Replacements in a three-helix minibinder against a YlxP-like protein

The target was a YlxP-like protein from Clostridiaceae.

Target sequence: MIHEGVAVLTFRVAYVHSLKEKRSIVSSMKSKVRSKYNVSVIEADHQDVHQSIVLALSVISTSKDMVESTLQNITEFLLQQFDVELMGEEYYRENY

Starting binder sequence: GMTEQEIHSALRRAARTGTEEEVEAVVRVAARDLTPQNKERARAGLRFYNPKNADRYIRILDS

Modelled complex:
């Protein structure tokens, strides 16, 4: 059985003053997550809002626990590595 | 006391792997200390990481 988990995470970045600065942070967040985790990651919304970042993450595994632990670890990794505040979390799952 | 981010981290960890007593303890702290917006985050996490018991924990959170 294949398990899929999706997290949609909304971050606030209060110190950012331009879309150029925000895009640099978003690019770094995506790059660092991709380098450490087997995950699909996109900027899912708020592309034109300089103090808000919405990322969507998708993880697949044959282990339900692995999907859950990976999403949890990515969330904590982002909060540890970047000066951001997590404002929203939405979750979705499917089995195949 | 715990900051809101520490409460959310504890809740995510407890919801997935914690005993019923551990989850309830963190949920009671969350009920007391989280803003309404941050309670929405807690509900989403509880539903995802512990769906079988989430409704009961959410009642505590919202009490």
């Amino acid at each position: 059985m294949i398990h899929e988990g999706v997290a949609v995470l909304t971050f606030r970045v209060a110190y950012v003053h331009s879309l150029k600065e925000k895009r640099s942070i978003v690019s770094s967040m995506k790059s660092k997550v991709r380098s450490k985790y087997n995950v699909s990651v996109i900027e899912a919304d708020h592309q034109d809002v300089h103090q808000s970042i919405v990322l969507a993450l998708s993880v697949i595994s044959t282990s339900k626990d692995m999907v859950e632990s990976t999403l949890q670890n990515i969330t904590e990794f982002l909060l540890q590595q970047f000066d951001v505040e997590l404002m929203g979390e939405e979750y979705y799952r499917e089995n195949y | 006391g715990m900051t809101e981010q520490e409460i959310h981290s504890a809740l995510r960890r407890a919801a997935r792997t914690g005993t019923e007593e551990e989850v309830e303890a963190v949920v009671r702290v969350a009920a007391r200390d989280l803003t309404p917006q941050n309670k929405e985050r807690a509900r989403a996490g509880l539903r995802f990481y512990n769906p079988k018991n989430a409704d009961r924990y959410i009642r505590i959170l919202d009490s």

Every structure and every outcome below was computed by a structure prediction model, not measured, and real binding may differ.

The first variant was Q5N, made on the starting design. Grafting Q5N onto this parent was predicted to leave its grip on the target about unchanged. Position 5 lies in the binder's helix 1, where Q5 had only glancing contact with the target's L79, E85 and L86. N5 had no steady contact with the target at all. Both side chains are neutral and polar, and asparagine is the shorter, so little was lost where little had been held. The starting design remained the parent.

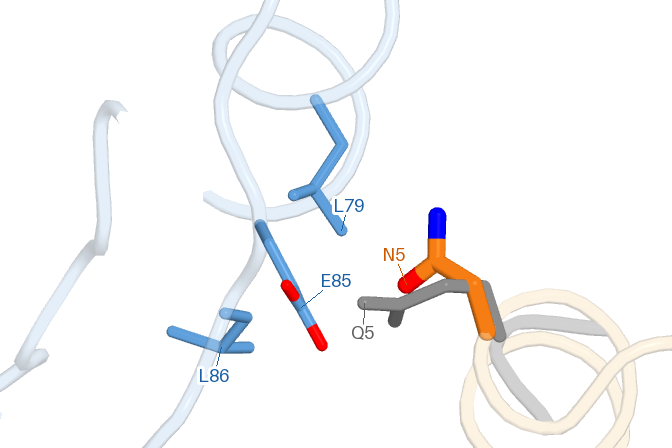
Close-up of Q5N, with the old side chain in gray, the new one in orange and target residues L79, E85 and L86 in blue. The close-ups each come from a single predicted structure, whose polar contacts are dashed; only those that persist from model to model count as bonds in the text.

The next variant joined two replacements in helix 1, Q5N + R12K. Together they yielded a binder that, compared to the parent, was predicted to grip the target more firmly. R12 had lain against the target's Q72, with its backbone hydrogen-bonded to that residue, and its side chain had formed salt bridges with the target's E76 and E89. K12 still lay against Q72 but kept only the salt bridge to E89. Nearby, the binder's R13 picked up a salt bridge with E76, S9 gained a backbone hydrogen bond to Q72, and the side chain of Q37 in helix 3 reached the backbone of M87. N5 grazed L79 and did little else. Since Q5N alone had changed almost nothing, the gain seems to depend on R12K, perhaps because lysine left E76 free for R13. This double variant became the parent.

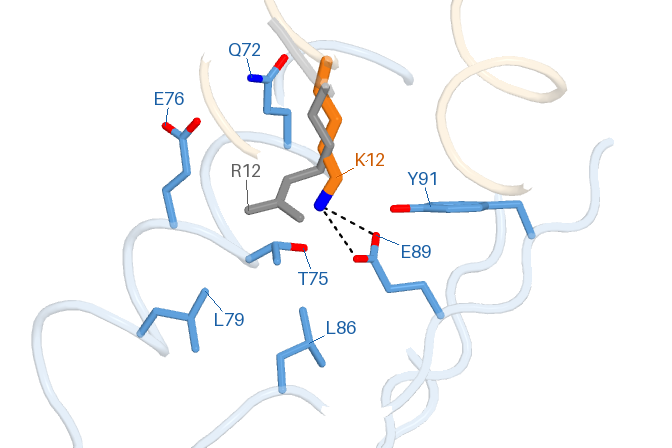
Close-up of R12K, with target residues Q72, T75, E76, L79, L86, E89 and Y91.

K12Q came next, at the position just changed. The likely effect of K12Q was that binding would get weaker. K12 had rested on the target's Q72 and paired its positive charge with E89. Q12 made hydrogen bonds instead, from its side chain to E89 and Y91 and from its backbone to Q72. The binder's H8 also gained a hydrogen bond to E89, and R16 settled against Q72, but S9 lost its hydrogen bonds to Q72 and E76, and Q37 lost its bond to the backbone of M87. A plausible reason for the decline is that glutamine, being neutral, cannot form a salt bridge with the acidic E89. The parent kept K12.

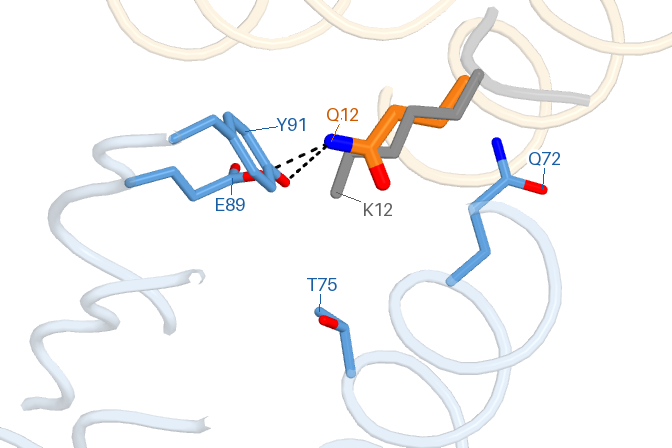
Close-up of K12Q, with target residues Q72, T75, E89 and Y91.

The following variant paired a helix 1 replacement with one in helix 3, S9K + R41M. Grafting the pair onto the parent was predicted to loosen its grip on the target by a large margin. In the parent, S9 hydrogen-bonded to the target's Q72 through its backbone and to E76 through its side chain. R41 lay along L86, M87, G88 and E89, with a side-chain hydrogen bond to the backbone of L86 and a salt bridge to E89. The model could not place the variant on the target reliably, so there were no new contacts to read. R41M removed a positive charge facing E89, which may have contributed, but the pair does not show how much either replacement cost. Neither was kept.

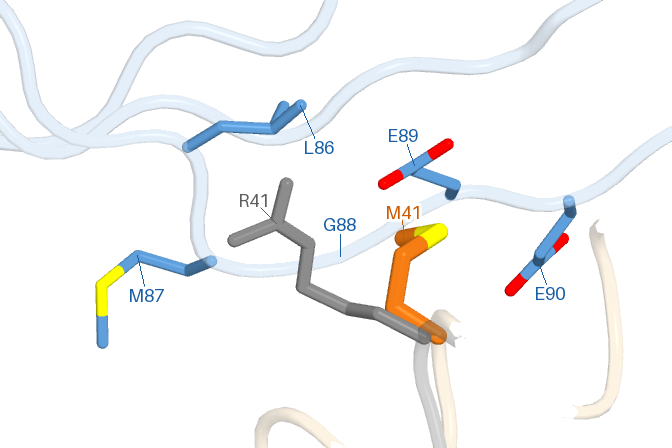
Close-up of R41M, with the variant laid onto the earlier design's pose and target residues L86, M87, G88, E89 and E90.

R13I + A44R again changed helices 1 and 3 together. The pair yielded a binder that, compared to the parent, was predicted to grip the target far less firmly. R13 had held a salt bridge with the target's E76, whereas I13 only brushed Q72. A44 had sat against Y91. R44 leaned on E90 instead and hydrogen-bonded to the backbone of E89. The hydrogen bonds from S9 to Q72 and from Q37 to M87 were also lost. Isoleucine carries no charge to offer E76, which is a likely part of the cost, but the effect of A44R cannot be separated from it. The parent stood.

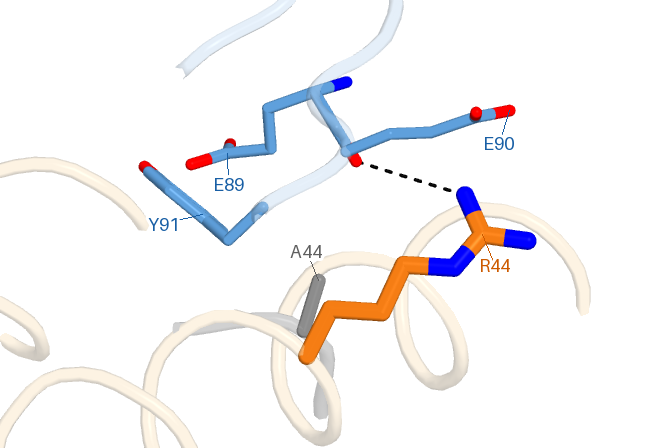
Close-up of A44R, with target residues E89, E90 and Y91.

S9K returned in the next variant with a different partner, S9K + F48M. The likely effect of this pair was that binding would get much weaker. The S9 contacts at stake were again those with the target's Q72 and E76. F48, in helix 3, lay against the target's L71, Y91 and R93, and its backbone hydrogen-bonded to R93. Once more the model gave no dependable placement, so the variant's own contacts are unknown. Methionine is greasy but not aromatic, and that difference may matter beside Y91 and R93, though S9K could equally have done harm. The parent was unchanged.

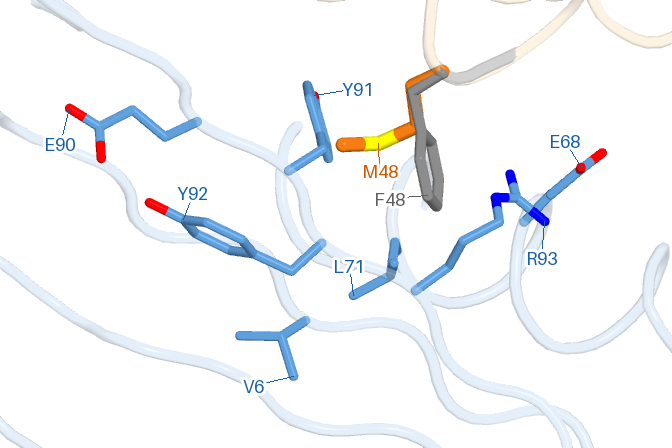
Close-up of F48M, with the variant laid onto the earlier design's pose and target residues V6, E68, L71, E90, Y91, Y92 and R93.

R41I + F48D altered two helix 3 positions at once. Grafting both onto the parent was predicted to loosen its grip on the target severely. R41 had supplied the salt bridge to the target's E89 and the hydrogen bond to the backbone of L86, while F48 had covered L71, Y91 and R93. The variant had no trustworthy pose. Aspartate puts a negative charge where an aromatic ring had met the nonpolar L71, a poor exchange on general grounds, but this pair alone could not assign the blame. Both replacements were dropped.

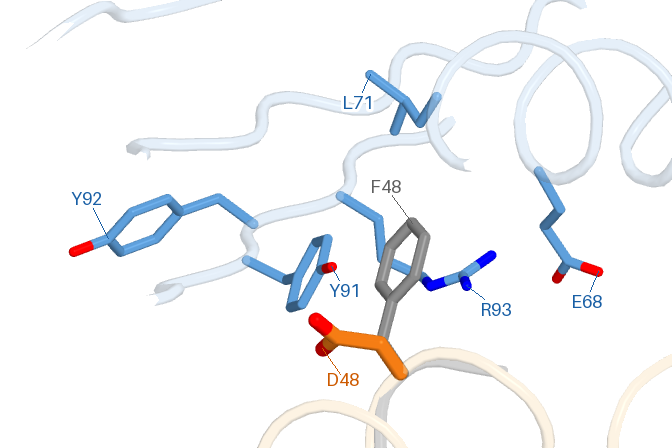
Close-up of F48D, with the variant laid onto the earlier design's pose and target residues E68, L71, Y91, Y92 and R93.

R41I was then tried by itself. It yielded a binder that, compared to the parent, was predicted to grip the target far less firmly. The only residue changed was the arginine that bridged to the target's E89 and lay along L86, M87 and G88. With I41 the model again found no reliable placement. Isoleucine is nonpolar and uncharged, so it could replace neither the salt bridge nor the hydrogen bond, and this single replacement was enough to undo the predicted complex. R41 stayed in the parent.

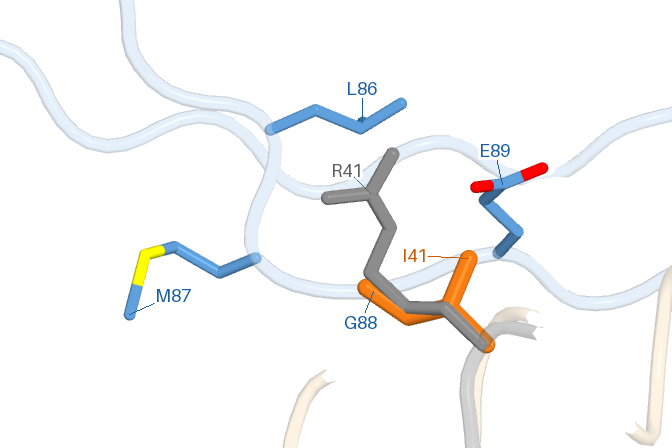
Close-up of R41I, with the variant laid onto the earlier design's pose and target residues L86, M87, G88 and E89.

Q37K + G45I made two further changes in helix 3. The likely effect of the pair was that binding would get weaker. The side chain of Q37 had hydrogen-bonded to the backbone of the target's M87, and K37 merely skimmed that residue. G45 had been close to Y91 without much contact, while I45 pressed against E89. F48 gained contact with E68, but A44 came away from Y91 and S9 lost its backbone bond to Q72. A greasy isoleucine is a poor match for a charged glutamate, which may explain part of the loss, though the two replacements were not separated. The parent was retained.

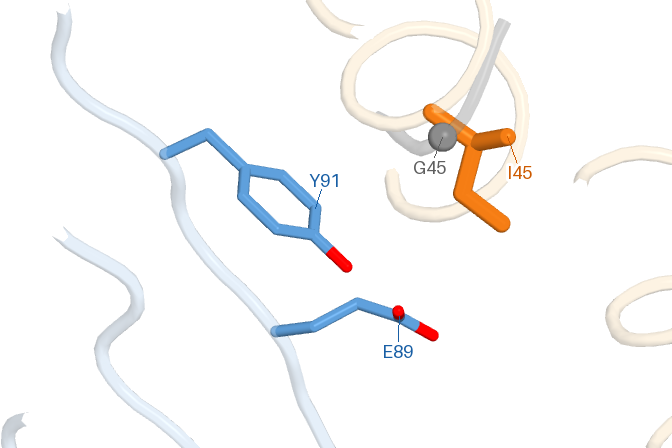
Close-up of G45I, with target residues E89 and Y91.

Y49H changed another aromatic residue of helix 3. Grafting it onto the parent was predicted to loosen its grip on the target greatly. Y49 had lain against the target's E68 and Q72, with its side chain hydrogen-bonded to the backbone of Q72. H49 kept only the contact with E68, although neighboring F48 now touched E68 as well. Histidine has a smaller and more polar ring, which probably covers this surface less well. Y49 was kept.

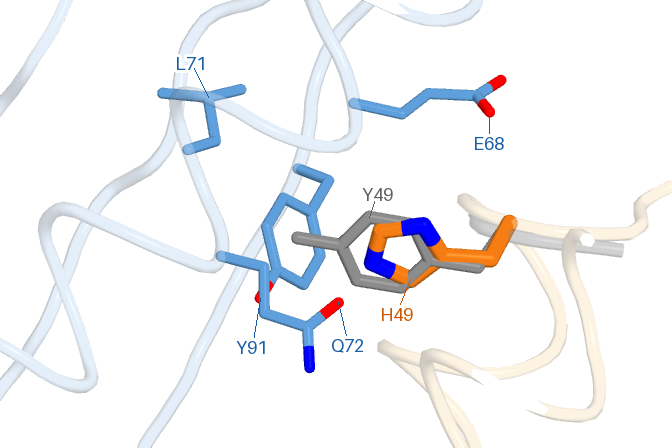
Close-up of Y49H, with target residues E68, L71, Q72 and Y91.

R16Q brought the work back to helix 1. It yielded a binder that, compared to the parent, was predicted to grip the target far less firmly. R16 had rested on the target's E68 and S69 and hydrogen-bonded to Q72. Q16 stayed against E68 and bonded to the backbone of S69, but no longer reached Q72. R13 gained a hydrogen bond to N73, while Q37 lost its bond to M87 and R41 lost some of its contact with E89. Glutamine is shorter than arginine and has no positive charge to set near E68, a reasonable explanation for the drop. The parent kept R16.

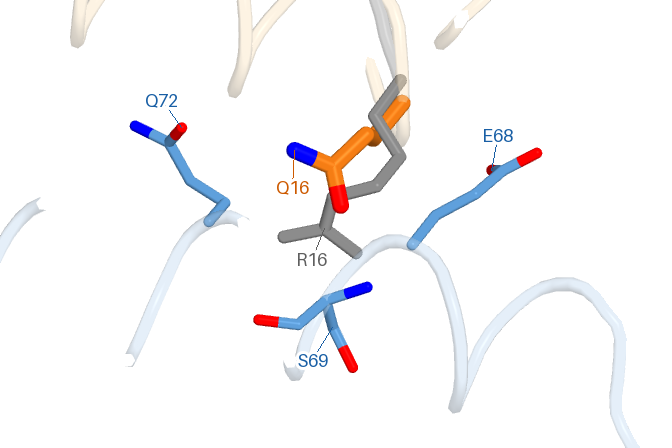
Close-up of R16Q, with target residues E68, S69 and Q72.

H8L + N38M changed one residue in helix 1 and one in helix 3. The likely effect of the two together was that binding would get stronger. Neither position had done much: H8 had no steady contact with the target, and N38 only touched the edge of L86. Afterwards L8 lightly met E89, and M38 had no lasting contact. The larger shifts were elsewhere. K12 gained a backbone hydrogen bond to Q72, and R13 gained hydrogen bonds to Q72 and N73, while S9 lost its bonds to Q72 and E76 and Q37 lost its bond to M87. These mixed changes do not clearly explain the gain, and neither replacement can claim it alone. The double variant became the parent.

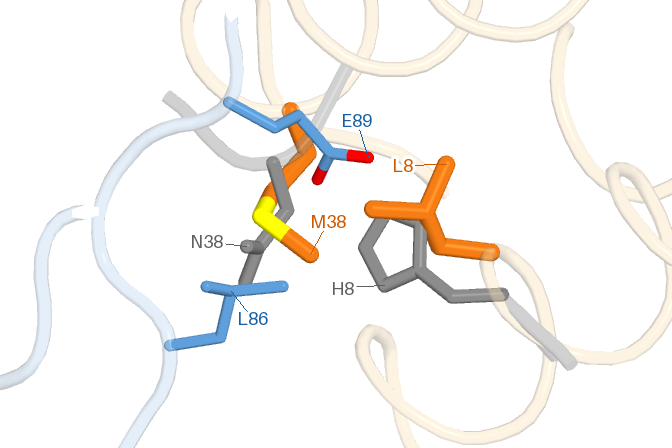
Close-up of H8L and N38M, with target residues L86 and E89.

K12R restored the original arginine at position 12 in this new setting. Grafting it onto the parent was predicted to loosen its grip on the target. K12 had bridged to the target's E89, and R12 bridged to both E89 and E76, with the backbone bond to Q72 intact. N5 gained a hydrogen bond to E85 and R16 moved against Q72, yet R13 lost its contacts with Q72 and N73. One salt bridge more did not mean a better prediction; perhaps R12 crowded R13, since both are large and positively charged. K12 remained.

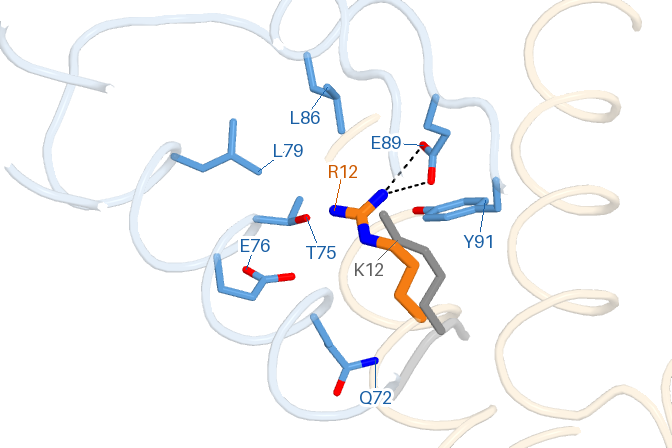
Close-up of K12R, with target residues Q72, T75, E76, L79, L86, E89 and Y91.

F48N tested position 48 without a partner. It yielded a binder that, compared to the parent, was predicted to grip the target far less firmly. F48 still covered the target's L71, Y91 and R93, with its backbone bonded to R93. For N48 the model offered no pose worth reading. Asparagine is small and polar, so it could not replace the aromatic surface beside L71 and Y91, and that loss is the likeliest cause. F48 stayed.

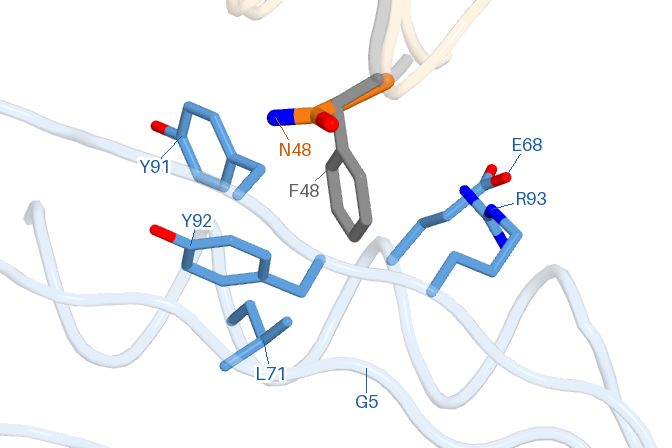
Close-up of F48N, with the variant laid onto the earlier design's pose and target residues G5, E68, L71, Y91, Y92 and R93.

Y49F revisited the neighboring position. The likely effect of Y49F was that binding would get stronger. Y49 had touched the target's E68 and Q72 and hydrogen-bonded to the backbone of Q72. F49 gave up that bond, kept both neighbors and added contact with Y91. The less polar ring probably suits the aromatic Y91, and here that seems to have outweighed the lost hydrogen bond. F49 entered the parent.

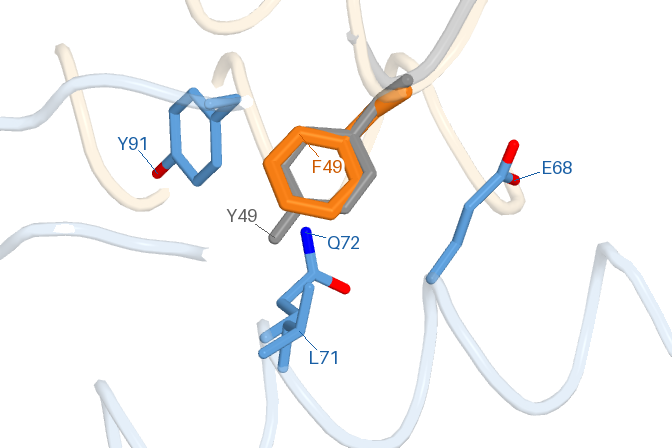
Close-up of Y49F, with target residues E68, L71, Q72 and Y91.

R41S put a small polar residue at position 41 in helix 3. Grafting it onto the parent was predicted to improve its grip on the target by a large margin. R41 had touched the target's L86, M87 and E89, bonded to the backbone of L86 and bridged to E89. S41 kept only its place against E89. In helix 1, N5 now lay against L79 and hydrogen-bonded to the backbone of L86, while K12 lost its backbone bond to Q72 and the binder's E4 came near E85, a pairing of like charges. The contacts do not fully account for so large a gain. Serine is small and polar, which may let it sit beside E89 more easily than a bulky greasy residue could. S41 was carried forward.

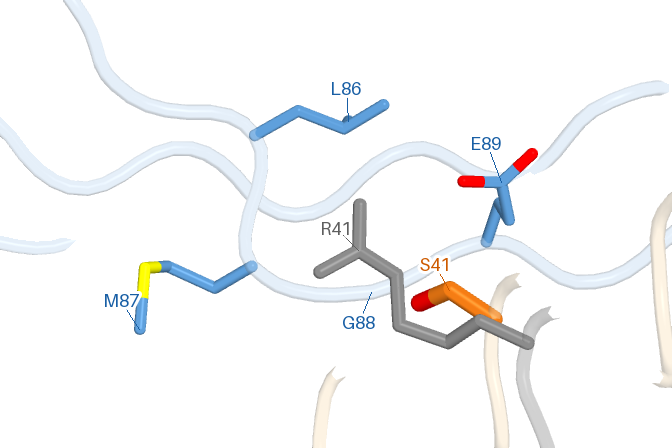
Close-up of R41S, with target residues L86, M87, G88 and E89.

This last variant was the best design overall, predicted to bind far better than the starting one. It carries Q5N, H8L, R12K, N38M, R41S and Y49F.

Final binder sequence: GMTENEILSALKRAARTGTEEEVEAVVRVAARDLTPQMKESARAGLRFFNPKNADRYIRILDS

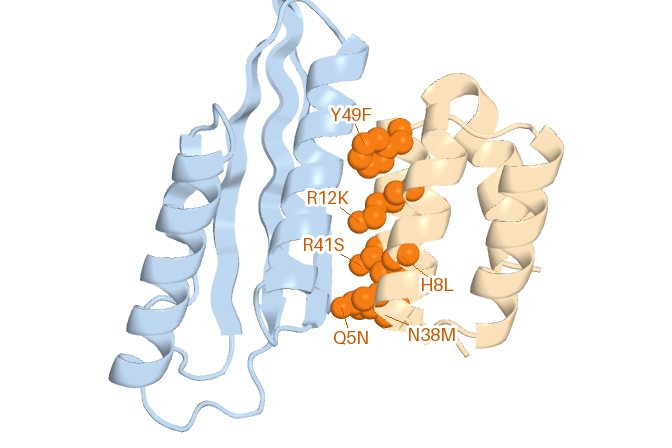
The whole final complex, with the target in pale blue, the binder in pale orange and the side chains that differ from the start as orange spheres.

The predictions favor a binder that meets this target with two kinds of surface. From helix 1, positive side chains should face the acidic and polar residues: lysine at 12 for E89, where both arginine and glutamine did worse, and arginine at 16 beside E68, S69 and Q72. Arginine at 13, near E76, N73 and Q72, also looks worth keeping, though its replacement was only tried alongside A44R. From helix 3, aromatic residues should cover the patch around L71, Y91 and R93. Phenylalanine at 48 appears essential, since asparagine alone was ruinous there, and at 49 phenylalanine was favored over tyrosine, and tyrosine over histidine. Position 41 wants a small polar residue: serine beat arginine, while isoleucine failed alone and methionine failed in a pair. Lysine at 9, arginine at 44, lysine at 37 and isoleucine at 45 are best treated with caution, because each appeared only in losing pairs. Leucine at 8 and methionine at 38 helped as a pair, for reasons the contacts leave open. The broader lesson is that a lost hydrogen bond or salt bridge was sometimes well repaid, so each exchange is better judged by the whole interface than by any single contact.